# Nanobody swaps against a Coriobacteriales FHA domain-containing protein

Target, an FHA domain-containing protein from Coriobacteriales: MTGEALGINGARCIVGRERAAADVVLRDPNVSRRHAQLTYTGSDWSIEDLNSTNGTLVNNRRISRCPLRDGDLLTFGLSTFEFRG

Starting nanobody: EVQLVESGGGLVQPGGSLRLSCAASGFTFSTYYMSWVRQAPGKGLEWVATIGISNSITYYVDSVKGRFTISRDNAKKSLYLQMNSLRAEDTAVYYCARTRLILDFRGIDPKILHRGQGTLVTVSS

Predicted complex (target, then binder):
């Protein structure tokens, strides 16, 4: 399994294309350097688009910020993932 | 009914090459992420590589980077693994798998939805 180093200290995770700018690195040229941020409040997750070029989709809807639940579909560029909190 | 049929395995010397193929049917191949996974004798399954819906989106386990190339031909509903510079530790049954990517705090984790019967690759001098 390819694991990404994940620095969820203080409950924050940046998703993006480049290691220098992101905690979770996606190898997809259609993903921005800093694309989206996942935040954990101690009980719930949320996701925020970081003004990405191609936008962030949650369950196939473009979002600026929204809550996340286990099993939600996340799309960054051409990459689609099932979220697991 | 989903079917995944692997071929191309065999006996090869260290440093040699093999090309694995996987013929897919029973689903819309072009819309699914695909992976190769392997199982060495006496070991659990190990993920090897994943390809997105196009050849430009690829992921590899560190131990095969630079040696293996995953590719797909959506018109032929086929998945491929070009294996170069083979080593004894690459000996395994290789499975073609239809997968879904999971994103969690540890990163990206390919979840196997279906896999084929496998093809044996033996790397021995």
């Amino acid at each position: 399994m390819t694991g990404e180093a994940l620095g969820i200290n203080g409950a924050r995770c940046i998703v993006g294309r480049e290691r220098a700018a992101a905690d979770v690195v996606l190898r997809d040229p259609n993903v921005s350097r800093r694309h989206a941020q996942l935040t954990y409040t101690g009980s719930d997750w949320s996701i925020e688009d970081l003004n990405s070029t191609n936008g962030t989709l949650v369950n196939n809807r473009r979002i600026s910020r929204c809550p996340l639940r286990d099993g939600d579909l996340l799309t960054f560029g051409l990459s689609t993932f099932e979220f697991r909190g | 009914e989903v079917q995944l049929v692997e071929s191309g395995g065999g006996l090869v010397q260290p440093g040699g090459s093999l090309r694995l193929s996987c013929a897919a049917s029973g689903f819309t191949f072009s819309t699914y992420y695909m992976s190769w996974v392997r199982q060495a004798p006496g070991k659990g399954l190990e993920w090897v590589a994943t390809i997105g819906i196009s050849n430009s989106i690829t992921y590899y386990v560190d131990s095969v980077k630079g040696r293996f190339t995953i590719s797909r031909d959506n018109a032929k509903k086929s998945l491929y693994l070009q294996m170069n510079s083979l080593r004894a530790e690459d000996t395994a049954v290789y499975y073609c798998a239809r997968t879904r990517l999971i994103l969690d705090f540890r990163g990206i984790d390919p979840k196997i939805l279906h896999r084929g019967q496998g093809t044996l690759v033996t790397v021995s001098s």

The site spanned several target strands and nearby loops. The nanobody's CDR3 ran alongside target F81 to R84, while CDR1 and CDR2 met target R27, D28, L78 and T80. All structures and binding changes here were computed predictions, with nothing measured. Each mutant was built from and compared with the working design, the best one up to that point.

## 1. L101->Y

In CDR3, L101 rested against target F81 and shared a backbone hydrogen bond with target E82. Predicted engagement of the target by the L101->Y mutant waned sharply. No reliable pose emerged, perhaps because a rigid ring did not fit beside the paired backbones. L101 stayed.

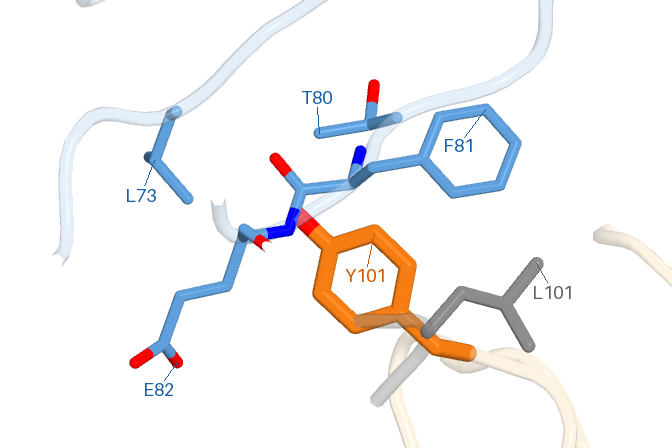
L101->Y laid onto the working design's pose, with the old side chain gray, the new one orange, and target L73, T80, F81 and E82 blue. The close-ups each come from a single predicted structure, whose polar contacts are dashed; the discussion ignores those that don't recur across predictions.

## 2. L103->I

L103 in CDR3 touched target V24, F76 and F81, and its backbone hydrogen-bonded to those of target E82 and R84. With L103->I, the modelled complex seemed more tightly bound. I103 kept all but the F76 contact, and binder F105 gained target R12 and C13. Beta-branched residues favor extended backbones, which may have suited this strand-like pairing. The swap entered the working design.

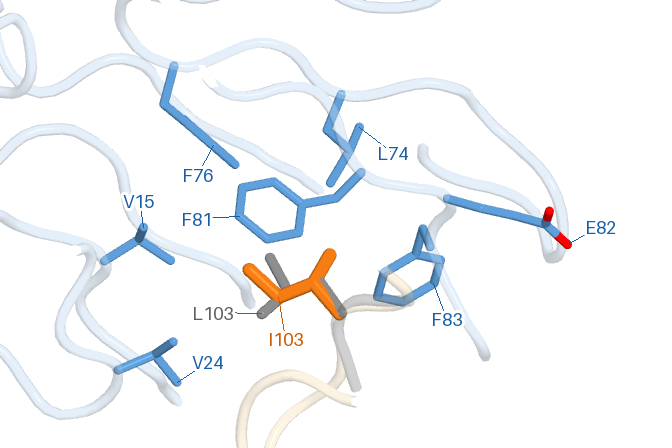
L103->I among target V15, V24, F76, F81 and F83.

## 3. G107->L

G107 in CDR3 only grazed target V24. G107->L was evaluated for its predicted effect on binding, and the call was strongly unfavorable. The mutant could not be placed with confidence. The loop probably needed glycine's small size or backbone freedom, and G107 was retained.

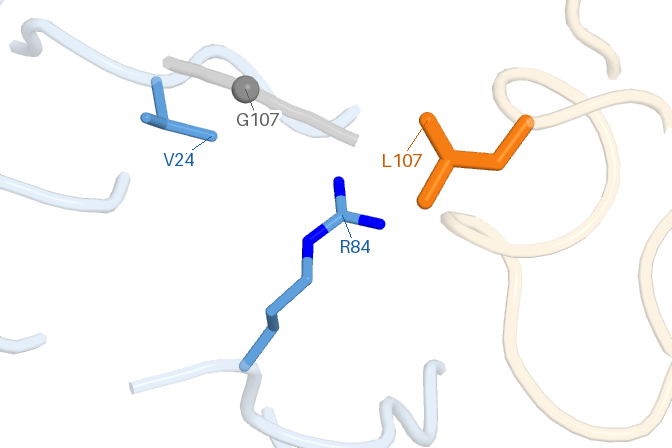
G107->L laid onto the working design's pose, with target V24 and R84.

## 4. L101->H

L101 still lay against target F81, its backbone bonded to target E82. The L101->H mutant was predicted to bind the target far worse. Like tyrosine, histidine gave no dependable pose, suggesting that a polar ring was a poor substitute for an aliphatic chain here. The swap was dropped.

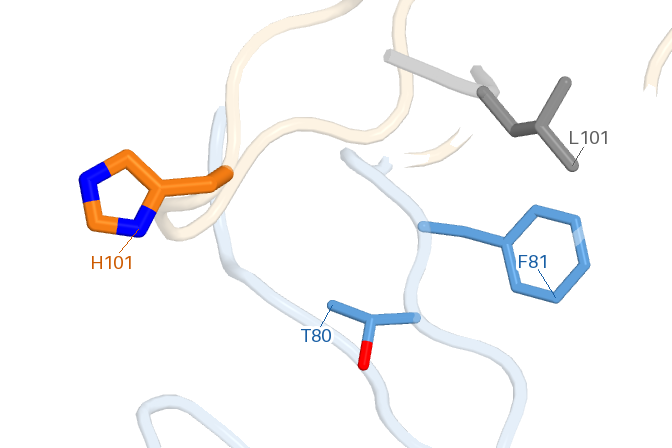
L101->H laid onto the working design's pose, with target T80 and F81.

## 5. Y33->F

Y33 in CDR1 hydrogen-bonded to the backbone of target L78 and T80. Computed engagement by the Y33->F mutant intensified greatly. Lacking the hydroxyl, F33 settled against target S79, and binder I53 gained contact with target L78. The hydroxyl may have cost more to bury than its bonds repaid, or prevented closer packing. F33 joined I103 in the working design.

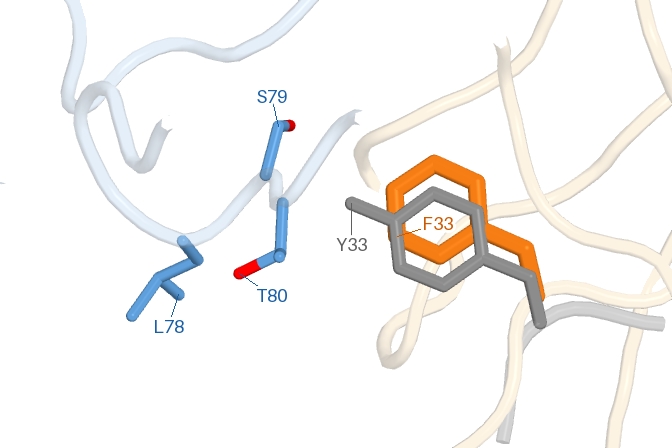
Y33->F beside target L78, S79 and T80.

## 6. I57->G

I57 in CDR2 leaned on target D28. With I57->G, the predicted complex seemed much more loosely bound. Its arrangement was uncertain, but removing the side chain plausibly took away packing surface and made CDR2 more flexible. I57 stayed.

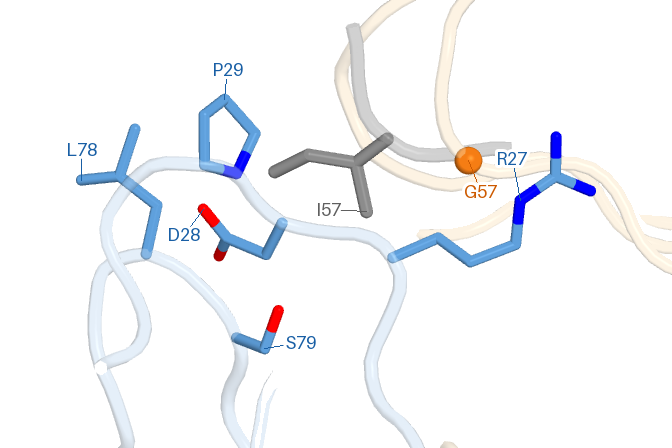
I57->G near target R27, D28, P29 and L78.

## 7. I53->Y

I53 in CDR2 made a hydrophobic contact with target L78. The computed call on binding for I53->Y was strongly unfavorable. Y53 only brushed target L78 and T80, and binder S56 lost its contact with target P29. The larger ring may have nudged CDR2 away, and the swap was set aside.

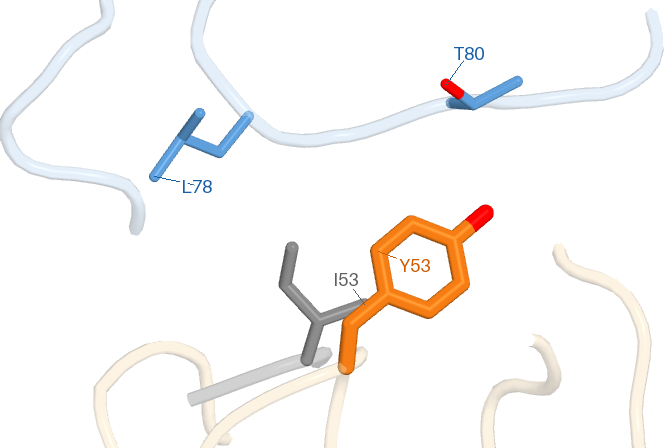
I53->Y with target L78 and T80.

## 8. L101->R

L101 supplied a nonpolar partner for target F81 and a backbone bond to target E82. The L101->R mutant was expected to bind far worse. Despite the acidic E82 nearby, no convincing pose formed. A charged group was probably costly in this hydrophobic spot, and the working design kept leucine.

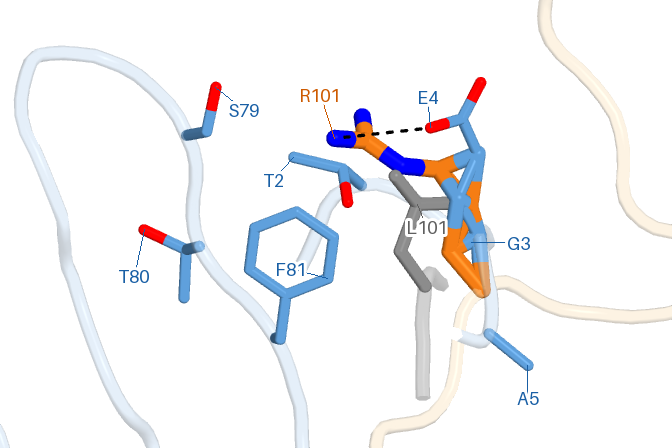
L101->R with target T2 to A5 and S79 to F81.

## 9. Y59->W

Y59 in CDR2 lay against target L26 and R27 and hydrogen-bonded to the R27 backbone. Modelled engagement by the Y59->W mutant fell steeply. W59 made only glancing contact with R27, and binder I103 lost target V15. The bulkier indole apparently could reproduce neither tyrosine's fit nor its hydrogen bond. Y59 remained.

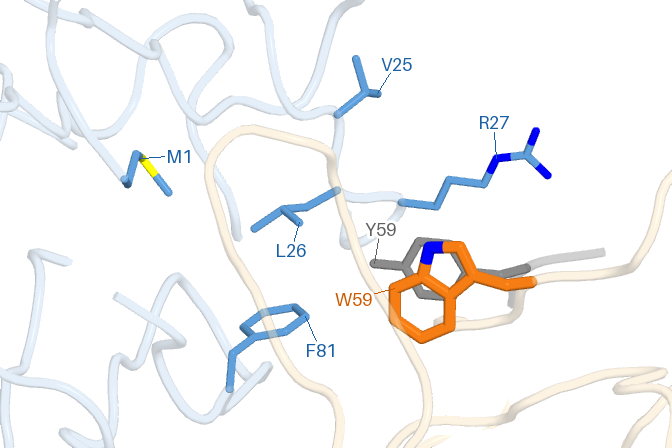
Y59->W near target V25, L26, R27 and F81.

## 10. I53->L

I53 still sat against target L78. With I53->L, the computed complex seemed more loosely bound. L53 scarcely reached L78. Since these isomers are similarly hydrophobic, the position of the branch likely mattered. I53 was kept.

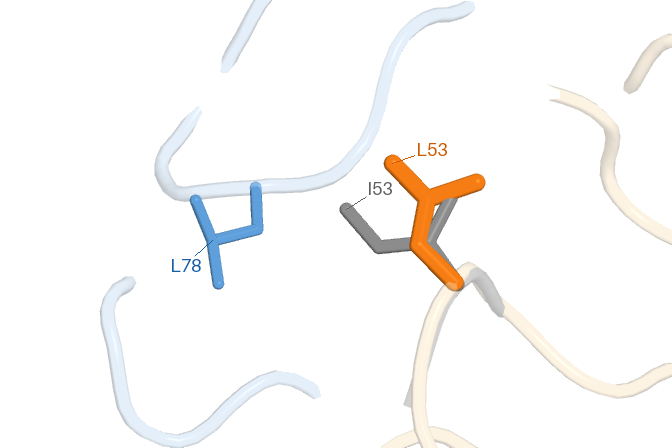
I53->L beside target L78.

## 11. D109->G

D109 in CDR3 formed a salt bridge with target R84. D109->G was assessed for its effect on binding, and the prediction was strongly unfavorable. G109 held no consistent target contact, and binder I108 lost target V24, although binder I57 gained target L78. Loss of the charge pair was the simplest explanation, possibly compounded by a looser loop. D109 stayed.

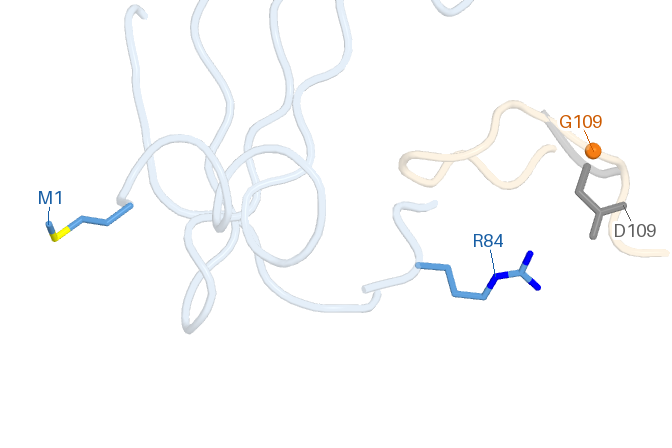
D109->G with target M1 and R84.

## 12. F105->G

F105 in CDR3 covered target A11, R12, C13, L38, T39, Y40 and W45. The F105->G mutant was predicted to bind worse. G105 merely skimmed the patch. Binder I103 traded target V15 and V24 for F83, binder D104 lost its salt bridge to target R84, and binder R106 gained a backbone bond to target A5. Without a hydrophobic side chain here, CDR3 seemed to shift. The swap was not kept.

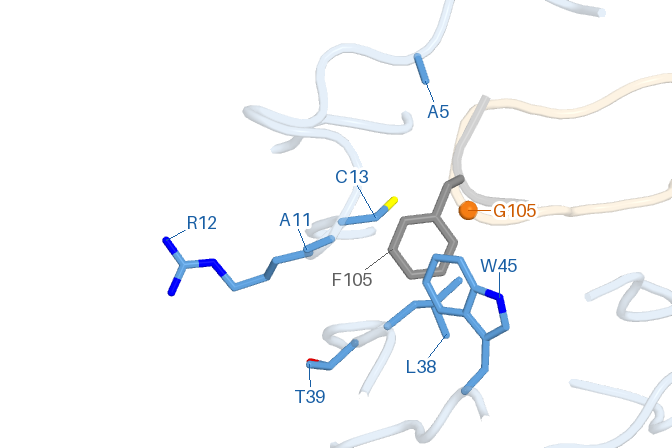
F105->G among target A5, R12, C13, L38 and W45.

## 13. I102->W

I102 in CDR3 nestled against target E82 and R84. Predicted engagement by the I102->W mutant weakened greatly. No trustworthy pose was available to show why, though tryptophan may have crowded the neighboring backbone bonds. I102 remained.

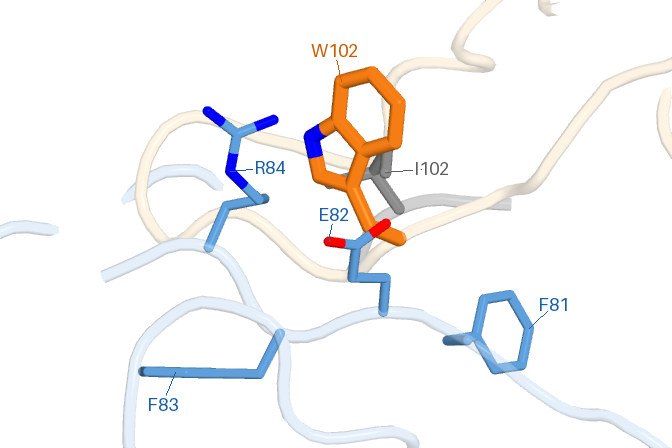
I102->W along target F81 to R84.

## 14. I103->F

I103 touched target V15, V24 and F81 while pairing with the backbone of target E82 and R84. With I103->F, the modelled complex seemed far more loosely bound. F103 kept those contacts and added target L38 and L74. Binder I57 gained target L78, while binder D104 lost its packing against R84. These contacts did not explain so large a drop, though the ring may have overfilled the pocket. I103 stayed.

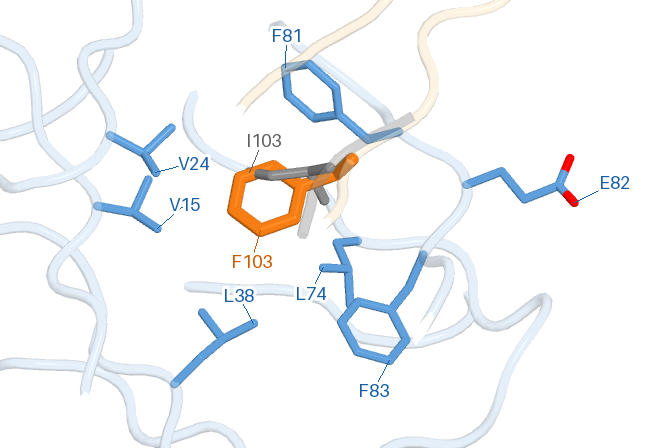
I103->F among target V15, V24, L38, L74 and F81.

## 15. F105->L

F105 spread over the target patch around C13, L38 and W45. F105->L was evaluated for predicted binding, and the call was neutral. L105 touched only target C13 and W45. Taken with the glycine mutant, this suggested that a medium-sized hydrophobic side chain sufficed and aromaticity was optional. The working design kept F105.

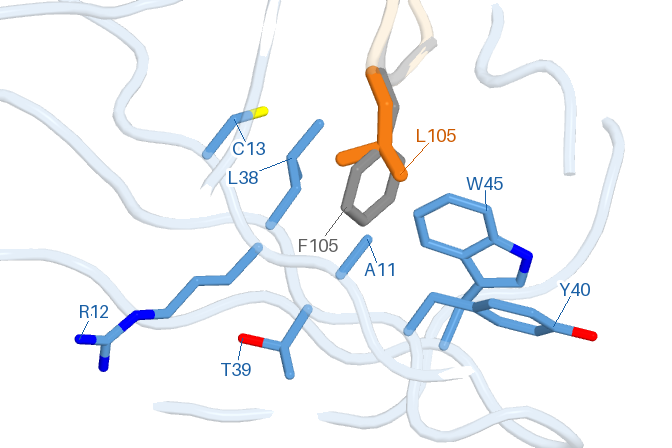
F105->L with target A11 to C13, L38 to Y40, and W45.

## 16. L101->M

L101 adjoined target F81 and paired with the backbone of target E82. The L101->M mutant was predicted to bind the target better. M101 preserved both interactions, while binder I108 lost target V24 and L26, so the contacts offered no clear reason. Flexible, nonpolar methionine may have fitted more easily than branched leucine, without the rings or charge of the other replacements. M101 was carried forward.

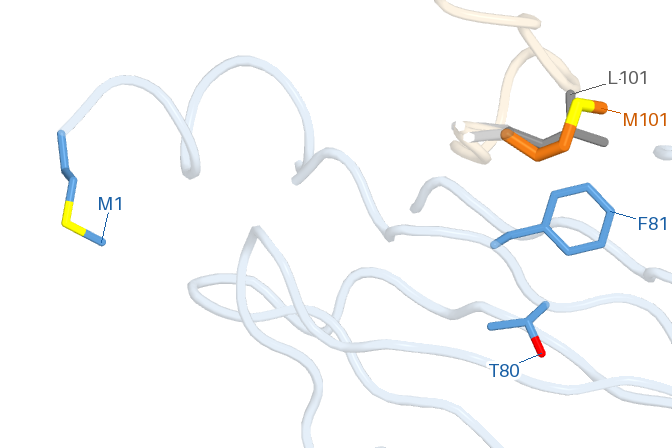
L101->M near target M1, T80 and F81.

## 17. S56->D

S56 in CDR2 touched target P29. Computed engagement by the S56->D mutant persisted essentially unchanged. D56 kept the same contact, and its charge probably faced solvent. S56 was retained.

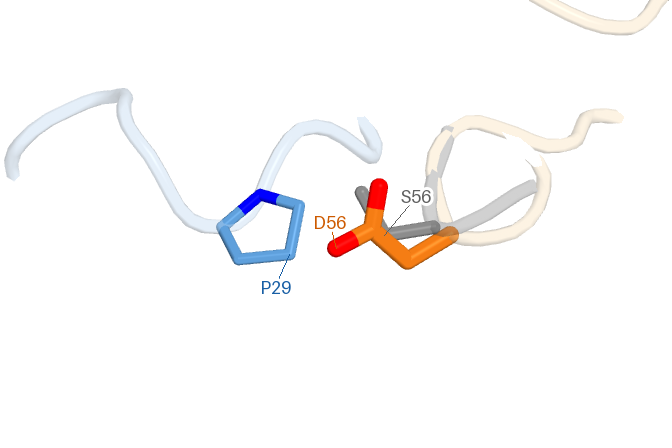
S56->D beside target P29.

## The resulting design and the target's preferences

Best design overall: EVQLVESGGGLVQPGGSLRLSCAASGFTFSTYFMSWVRQAPGKGLEWVATIGISNSITYYVDSVKGRFTISRDNAKKSLYLQMNSLRAEDTAVYYCARTRMIIDFRGIDPKILHRGQGTLVTVSS

It carried Y33->F, L101->M and L103->I, had a confidently modelled interface, and was predicted to bind far better than the start.

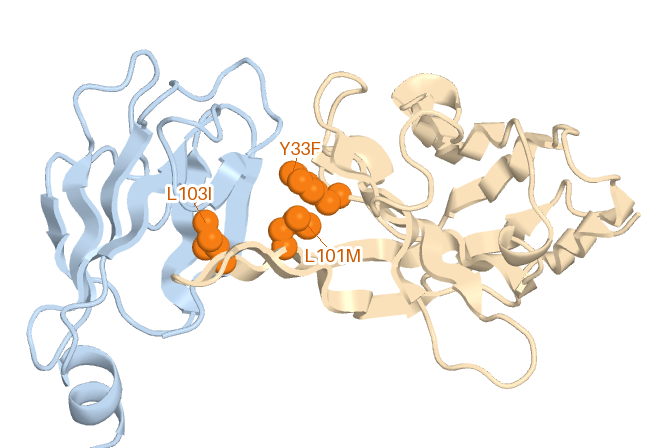
The whole final complex, with the target pale blue, the binder pale orange, and the changed side chains F33, M101 and I103 as orange spheres.

The predictions favored a CDR3 that paired its backbone with target E82 and R84 and offered nonpolar side chains of moderate size. Methionine did best at binder position 101, beside target F81, and isoleucine at 102 and 103. Position 105 accepted phenylalanine or leucine against target C13 and W45, while 107 favored glycine over leucine. Salt bridges flanked this core, from binder R100 to target E82 and from binder D104 and D109 to target R84, though only D109 was tested.

In the binder's other loops, the predictions favored phenylalanine at 33, isoleucine at 53 and 57, and tyrosine at 59, with serine or aspartate tolerated at 56. They argued against rings at 101 to 103, arginine at 101, leucine or tyrosine at 53, tryptophan at 59, and glycine at 57, 105 or 109. Side-chain shape appeared to matter more than added bulk or a longer list of contacts.